# A nanobody against the arsenical resistance operon repressor

The target is the arsenical resistance operon repressor of Pseudomonadota, a DNA-binding regulator of arsenic detoxification genes.

Target sequence: MYSEGTMLDTLTFLKCLAEPTRLNAMLLLQQEGELCVCELTEALGESQPKVSRHLAQLRQCGLLLDSREGQWVYYRLHPELPAWAQGLLREAGLGGNAALAAAKAALGAMANRPGKRCC

Starting nanobody, numbered sequentially along its chain: QVQLVESGGGLVQAGGTLKLSCAASGSTSGIGLMAWYRQAPGKQRELVASIGIYGMTYYADSVKGRFTISKDNAENTLYLRMNSLKPEDTAVYYCKADQILDDEYYEYWGQGTQVTVSS

The predicted pose of the binder on its target:
């Protein structure tokens, strides 16, 4: 039996975000638009294997997409993420998050930014 | 290990239809996101369509409305129905599957299937 896509529901969305690395990756991507795995790794302060695994979990939830440019892989929020989910992310970003603030500072300090985004 | 085998490519006139299949076999536990990519000569490999474990789909703007991704979860088989084909759709089409198993992330690619659209 074939299946077509189904809509993202609120509980699934929240379950997919209920992990610090995944939450902060989503918040960073909402604010930055598109980041590569090395930018996310530096910003989040985690190992690259751990970050890559969480990005894959977000992709399978339908929250992220990857794009390829040469040998580099970039991530961004799914462009058809529902307005309610985008709103929840926006409000979550307002809630006082020292880890997110540190991640943004680390991202801003990277030597190859804001120019070339790839590591 | 997971093996991905694509089929259904070929030569078709503009305006025609093709249906691609990608069968996943082997140790398929933990397979989540599946996707179709394509690469035309001299171009970067690009995401065409993807489907997550909760059914959220993505389509590149260039194929939206013409292509439909679907998945048979019981058979671990991914499909791409391609309608209203254009010469610009000419490319090698690759199947990709993400696997998350325990604390590890793996990705698998098929060998690709050629789609050629004549004007």
């Amino acid at each position: 039996m074939y299946s077509e896509g189904t809509m993202l529901d609120t509980l699934t969305f929240l379950k997919c975000l209920a992990e610090p690395t995944r939450l902060n990756a989503m918040l960073l991507l909402q604010q930055e638009g598109e980041l590569c795995v090395c930018e996310l790794t530096e910003a989040l302060g985690e190992s690259q294997p751990k970050v890559s695994r969480h990005l894959a979990q977000l992709r399978q939830c339908g929250l992220l997409l990857d794009s390829r440019e040469g040998q580099w892989v970039y991530y961004r929020l799914h462009p058809e993420l529902p307005a309610w989910a985008q709103g929840l992310l926006r409000e979550a970003g307002l809630g006082g998050n020292a880890a997110l603030a540190a991640a943004k500072a680390a991202l801003g300090a990277m030597a190859n930014r804001p120019g070339k985004r790839c590591c | 290990q997971v093996q991905l085998v694509e089929s259904g490519g070929g030569l078709v006139q503009a305006g025609g239809t093709l249906k691609l299949s990608c069968a996943a076999s082997g140790s398929t536990s933990g397979i989540g996101l599946m996707a179709w990519y394509r690469q035309a000569p001299g171009k970067q490999r690009e995401l065409v369509a993807s489907i997550g474990i909760y059914g959220m789909t993505y389509y590149a703007d260039s194929v939206k409305g013409r292509f439909t991704i679907s998945k048979d979860n019981a058979e671990n088989t991914l499909y791409l129905r391609m309608n209203s084909l254009k010469p610009e759709d000419t490319a090698v089409y690759y199947c990709k599957a993400d696997q998350i198993l325990d604390d590890e992330y793996y990705e698998y690619w098929g060998q690709g299937t050629q789609v050629t659209v004549s004007s």

The site spans a target helix bearing Arg53, Ala56, Arg59 and Gln60, a strand with Leu65 and Asp66, and loops around Gly62 and His78. The nanobody's CDR3 lies along the helix, while CDR2 reaches from Gln60 toward His78. All structures and outcomes here are computed predictions, with no measured affinities behind them. Each design mutates the reference, the best nanobody so far, and is compared with it.

1. Ser50Thr + Ile51Val leaves predicted affinity essentially unchanged. Binder Ser50 only grazes target Leu65, and neither Ile51 nor the two replacements make a lasting contact. These conservative CDR2 changes seem too peripheral to matter, and the starting design remains the reference.

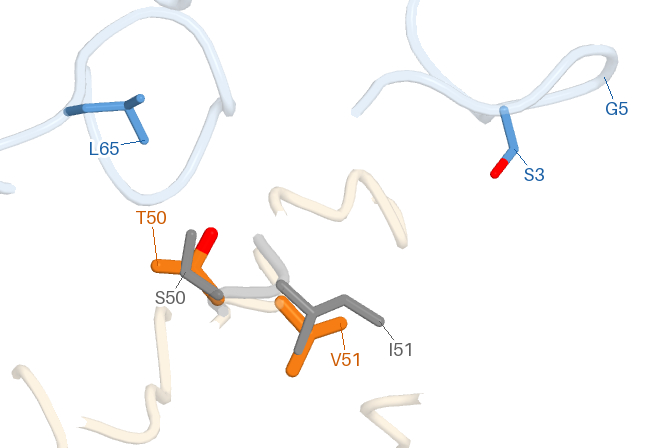
Ser50Thr + Ile51Val near target Ser3, Gly5 and Leu65, with old side chains gray, new ones orange and target residues blue. Each close-up shows one of several predicted models, with close polar atoms joined by dashes; the discussion ignores those that don't recur across predictions.

2. Met56Ile + Asp98Ile underperforms badly in silico, and no reliable complex emerges. In the reference, CDR2's Met56 rests against target Gly62 and His78, while CDR3's Asp98 forms a salt bridge with target Arg59. Isoleucine has neither methionine's reach nor aspartate's charge, so either mutation could be responsible.

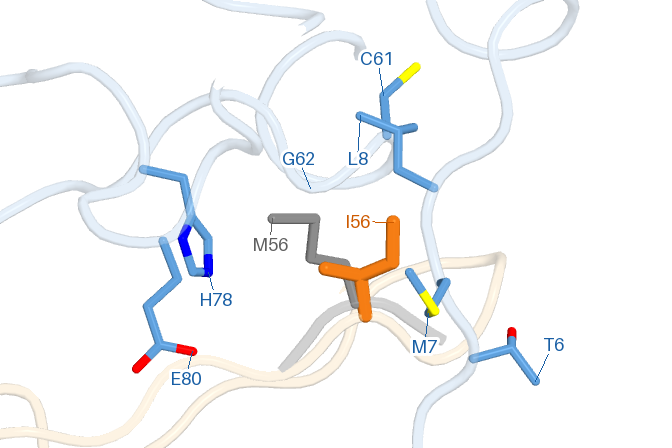
Met56Ile, laid onto the reference pose, near target Gly62 and His78.

3. With Met56Leu alone, computed binding drops sharply. The model cannot place the nanobody with confidence, although leucine is also hydrophobic and similar in size. The space by target Gly62 and His78 probably needs a slender, flexible chain that a branched one cannot imitate.

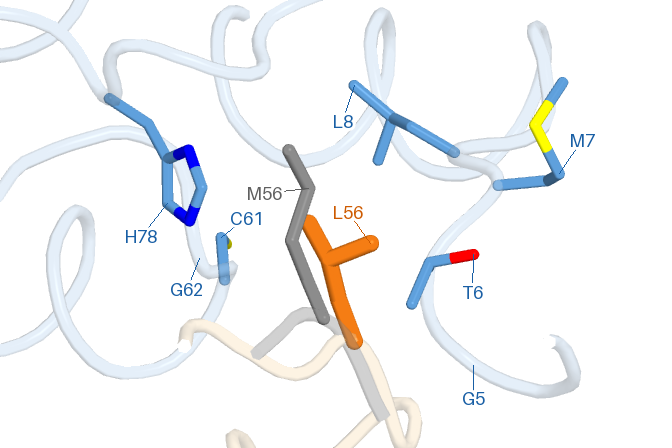
Met56Leu near target Leu8, Gly62 and His78.

4. Leu33Lys + Asp103Leu is far less likely to bind, by the model, and has no dependable pose. CDR1's Leu33 lies against target Arg59 and Gln60, where a lysine might be repelled by the arginine. Binder Asp103 hydrogen-bonds to target Arg53 through its backbone, which leucine could also do, but the negative charge is gone. The two effects cannot be separated.

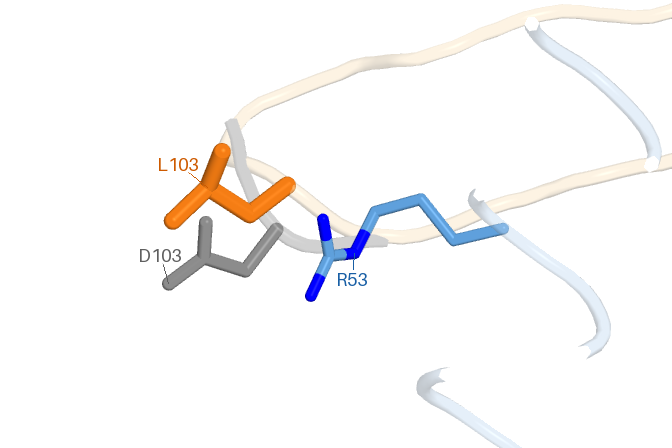
Asp103Leu, laid onto the reference pose, beside target Arg53.

5. Predicted affinity falls steeply with Tyr58Ile + Ile100Leu, leaving the binding mode uncertain. Binder Tyr58 covers target Leu65, His78 and Pro79, and binder Ile100 fits against Arg53, Ala56 and Gln57 of the target helix. Losing the broad ring seems the greater change, though the altered branching at 100 may also count.

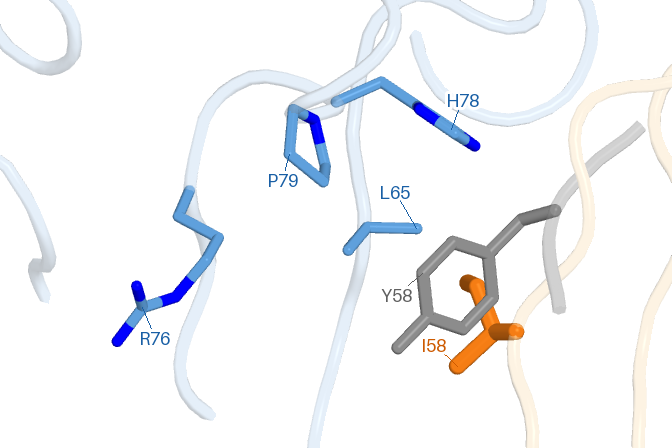
Tyr58Ile near target Leu65, Arg76, His78 and Pro79.

6. Gly52Thr outperforms the reference in silico and replaces it. Glycine at this CDR2 position hardly reaches target Gln60, whereas threonine settles against it. A backbone hydrogen bond to Gln60 also passes from binder Ile53 to Leu33. The small side chain plausibly fills space that glycine leaves empty.

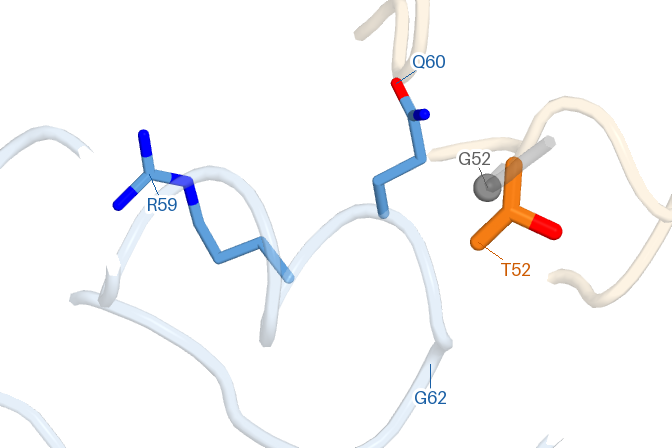
Gly52Thr near target Arg59, Gln60 and Gly62.

7. Computed binding goes up with Thr57Ile + Asp103Asn, and both mutations are carried forward. Binder Thr57 only brushes target His78 and Glu80, while isoleucine meets Gly5 in the target's N-terminal segment. Asn103 keeps aspartate's contacts with target Arg53, so these need no negative charge. Binder Thr52 gains a hydrogen bond to the target's Gln60 backbone, as Leu33 and Tyr54 each lose one. Neither mutation can be credited alone.

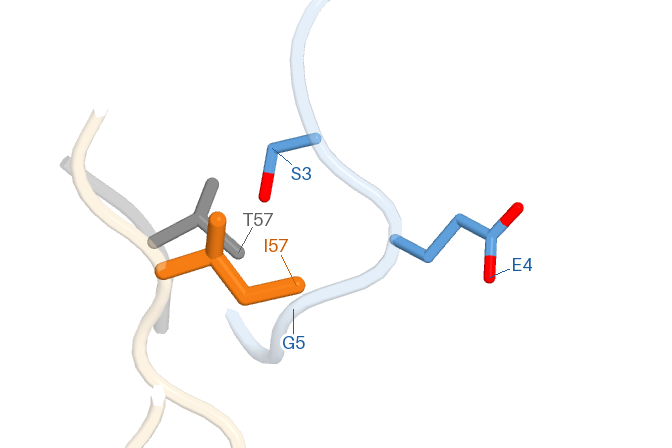
Thr57Ile beside target Ser3, Glu4 and Gly5.

8. Gly55Asn makes no appreciable difference to predicted affinity and is not kept. The glycine's backbone hydrogen bond with target Thr6 gives way to a faint contact. The nanobody shifts, bringing Met56 against target His78 and Glu80, while framework Tyr37 and Gln44 leave target Asp66 and Glu69. Gains and losses appear to cancel.

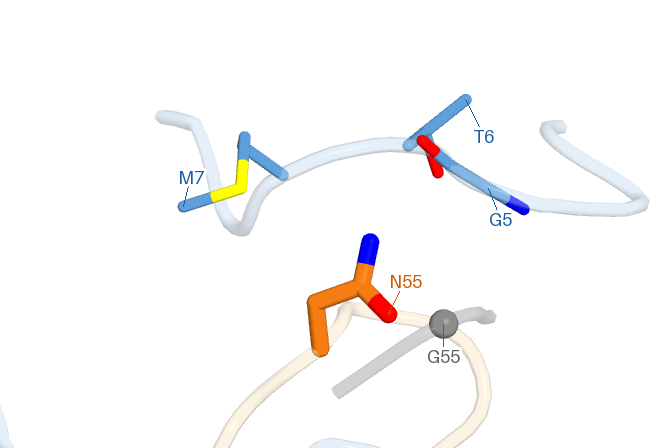
Gly55Asn beside target Gly5, Thr6 and Met7.

9. Asp98Ser underperforms in silico. Short, neutral serine gives up the salt bridge to target Arg59 and only skims Gln60. The pose shifts, and new contacts between binder Tyr54 and target Thr6 and Leu8 do not make up the loss. This single mutation suggests that the charge pair matters.

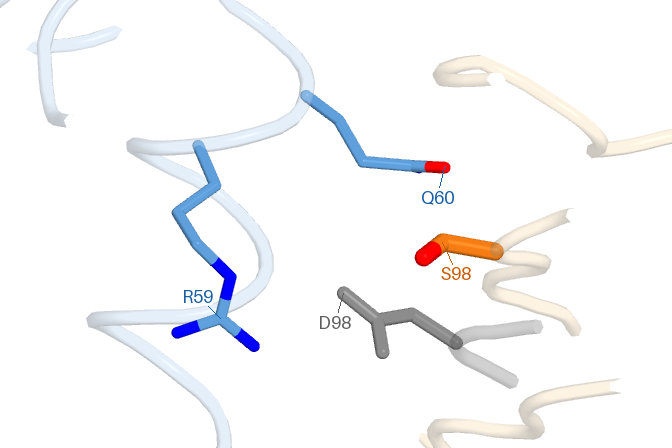
Asp98Ser near target Arg59 and Gln60.

10. Leu33Gln + Ile57Val makes binding much less likely, by the model. Glutamine still lies against target Arg59 but puts a polar amide where leucine offers hydrocarbon. The shorter valine loses the contact with target Gly5. Both may contribute, though such modest changes hardly explain so large a drop.

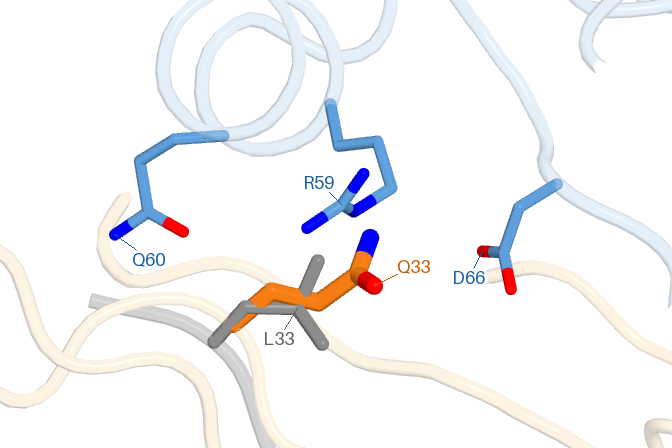
Leu33Gln near target Arg59, Gln60 and Asp66.

11. Gly32Ala + Met56Arg sends computed binding far down, with no convincing placement of the nanobody. In this reference, Met56 nestles among target Met7, Leu8 and Gly62, largely nonpolar surroundings that would suit a charged arginine poorly. CDR1's Gly32 has little contact with the target, but an added methyl could disturb its loop.

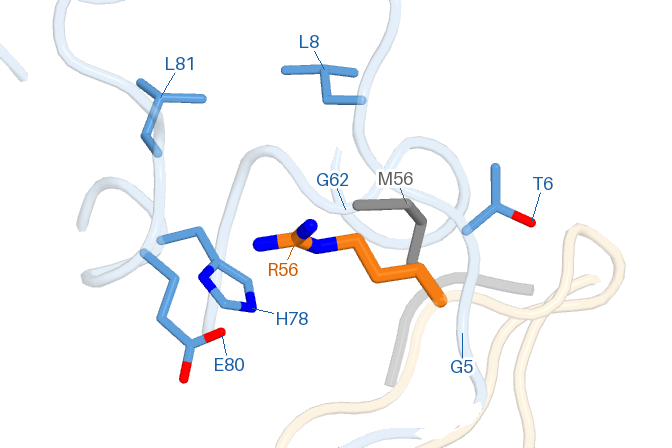
Met56Arg, laid onto the reference pose, near target Leu8, Gly62, His78 and Glu80.

12. Under Thr52Gly + Ile57Thr, which restores two starting residues, predicted affinity falls heavily. Position 52 loses its fit and hydrogen bond with target Gln60, and position 57 trades target Gly5 for a backbone bond to His78. Asn103 is still present, so it does not appear to sustain the earlier gains by itself.

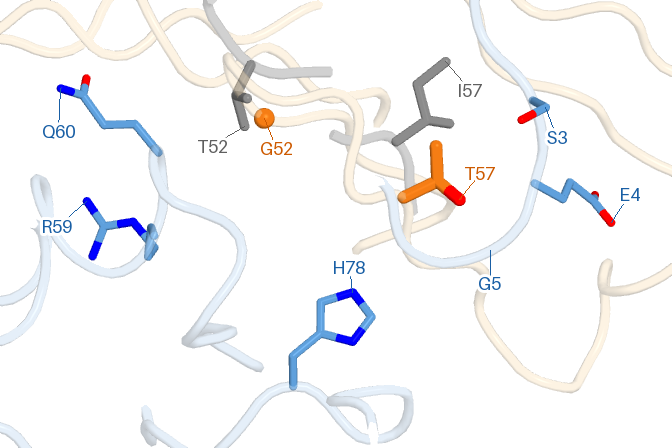
Ile57Thr + Thr52Gly near target Gly5, Gln60 and His78.

13. Met56Ile + Tyr105Asp greatly underperforms in silico and yields no trustworthy complex. CDR3's Tyr105 lies across target Ser52, Arg53 and Ala56 and hydrogen-bonds to Arg59, a span too long for aspartate. Yet a branched residue at 56 could suffice to explain the result, as Met56Leu suggests.

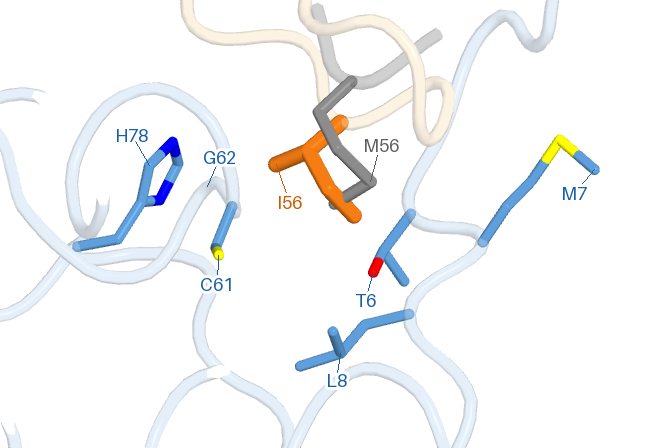
Met56Ile near target Met7, Leu8 and Gly62.

14. Leu33Arg + Tyr54Ile lowers predicted affinity. The arginine gains a salt bridge to target Asp66 but brings its charge close to target Arg59. Isoleucine keeps tyrosine's contact with target Cys61 and adds a backbone bond to Thr6, yet loses Gln60. Repulsion, the missing ring or both may outweigh the new bonds.

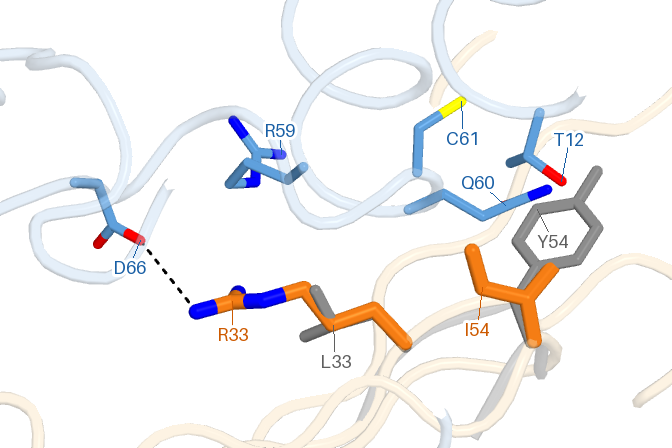
Tyr54Ile + Leu33Arg near target Arg59, Gln60, Cys61 and Asp66.

15. Computed binding holds level with Tyr105Val + Glu107Lys, and the reference stands. Valine retains only the contact with target Ala56. Lysine gives up glutamate's salt bridge with target Arg68 and sits near the like-charged Arg59. A shift in pose brings binder Met56 against target His78 and Glu80, perhaps compensating. Neither original side chain appears indispensable.

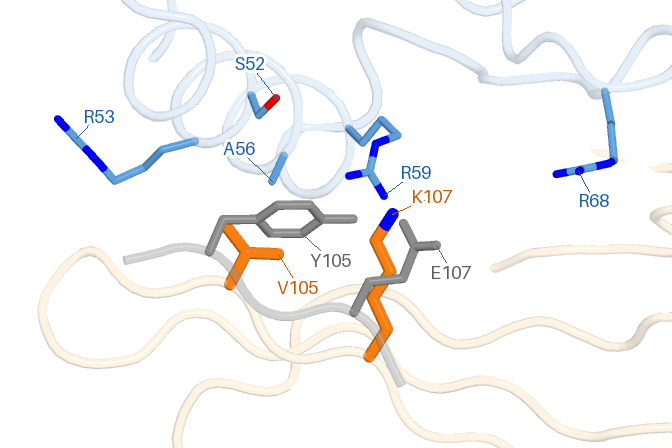
Tyr105Val + Glu107Lys near target Ala56, Arg59 and Arg68.

16. Thr52Gln is far less likely to bind, by the model, which finds no settled pose. Threonine both fits against target Gln60 and hydrogen-bonds to its backbone. Glutamine can also form hydrogen bonds but is probably too long for this space.

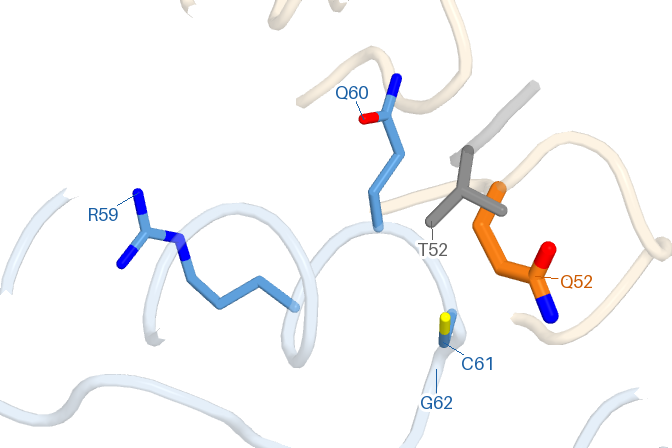
Thr52Gln near target Gln60, Cys61 and Gly62.

17. Predicted affinity rises with Gly55Asn + Tyr105Asn, which becomes the reference. Asn55 hydrogen-bonds to the backbone of target Thr6 and touches Met7. Asn105 loses tyrosine's bond to target Arg59 but bonds to the Ser52 backbone and stays against Ala56. The nanobody shifts, giving up the Tyr37 and Gln44 contacts and Thr52's hydrogen bond, while Tyr54 pairs backbones with target Leu8 and Met56 reaches His78 and Glu80. Since Gly55Asn alone changes little, the gain seems to need Asn105, on its own or in combination.

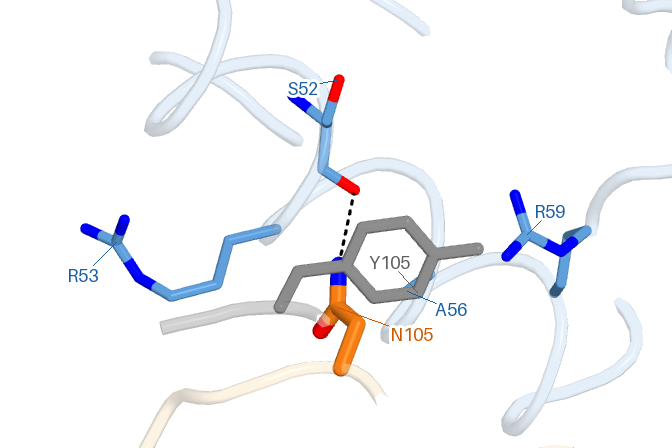
Tyr105Asn near target Ser52, Arg53, Ala56 and Arg59.

18. With Thr28Ile + Thr52Gly, computed binding goes down drastically and the pose becomes unreliable. CDR1's Thr28 has no stable target contact, whereas Thr52 now fits against target Gln60 and Gly62. Emptying that space is the likelier cause, consistent with designs 6 and 12.

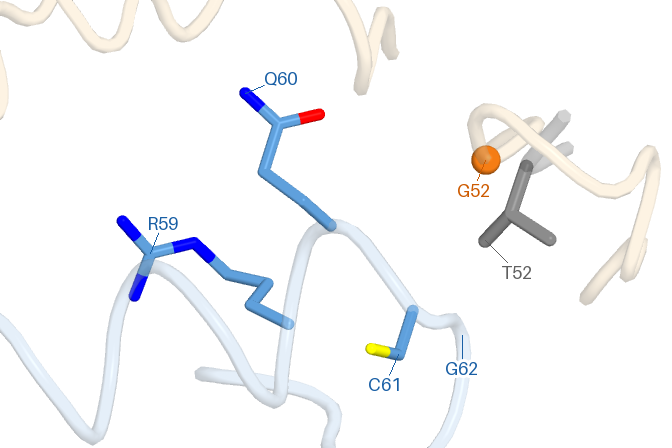
Thr52Gly near target Arg59, Gln60 and Gly62.

19. Asp98Glu + Asn105Phe performs on a par with the reference in silico and is not adopted. Glutamate preserves the salt bridge to target Arg59 and the backbone bond to Gln60. Phenylalanine loses the bond to target Ser52 but still meets Ala56. Charge appears to matter more than exact length at 98.

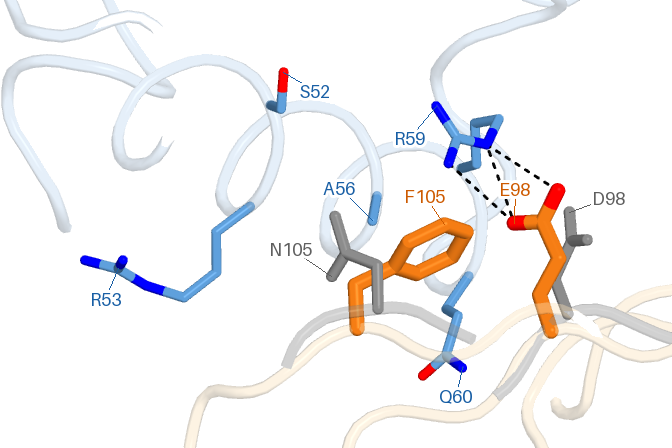
Asp98Glu + Asn105Phe near target Ser52, Ala56, Arg59 and Gln60.

The best nanobody overall is design 17, carrying Gly52Thr + Gly55Asn + Thr57Ile + Asp103Asn + Tyr105Asn. It far outperforms the starting design in silico, and its interface is predicted with confidence.

Final sequence: QVQLVESGGGLVQAGGTLKLSCAASGSTSGIGLMAWYRQAPGKQRELVASITIYNMIYYADSVKGRFTISKDNAENTLYLRMNSLKPEDTAVYYCKADQILDNENYEYWGQGTQVTVSS

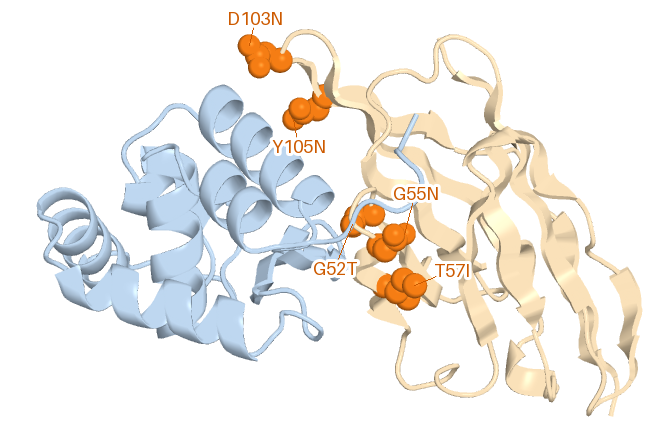
The final complex, with the target pale blue, the nanobody pale orange and side chains that differ from the start as orange spheres.

The predictions favor a binder whose CDR2 fits closely between the target's N-terminal segment and its Gln60–Gly62 and His78 regions. Position 52 wants a compact side chain such as threonine, and 56 a flexible, unbranched methionine. Tyr54, against target Leu8 and Cys61, and Tyr58, against target Leu65 and Pro79, are worth retaining, as are Leu33 and Ile57, although all four are tested only in paired mutations.

In CDR3, the model favors an acidic residue at 98 facing target Arg59, with Ile100 and Asn103 along the helix. Position 105 is more permissive, and its best showing comes with asparagine there and at 55, each bonding to target backbone. The changes to avoid are glycine or a long side chain at 52, branching or positive charge at 56, loss of the charge at 98 and, more tentatively, polar or basic residues at 33.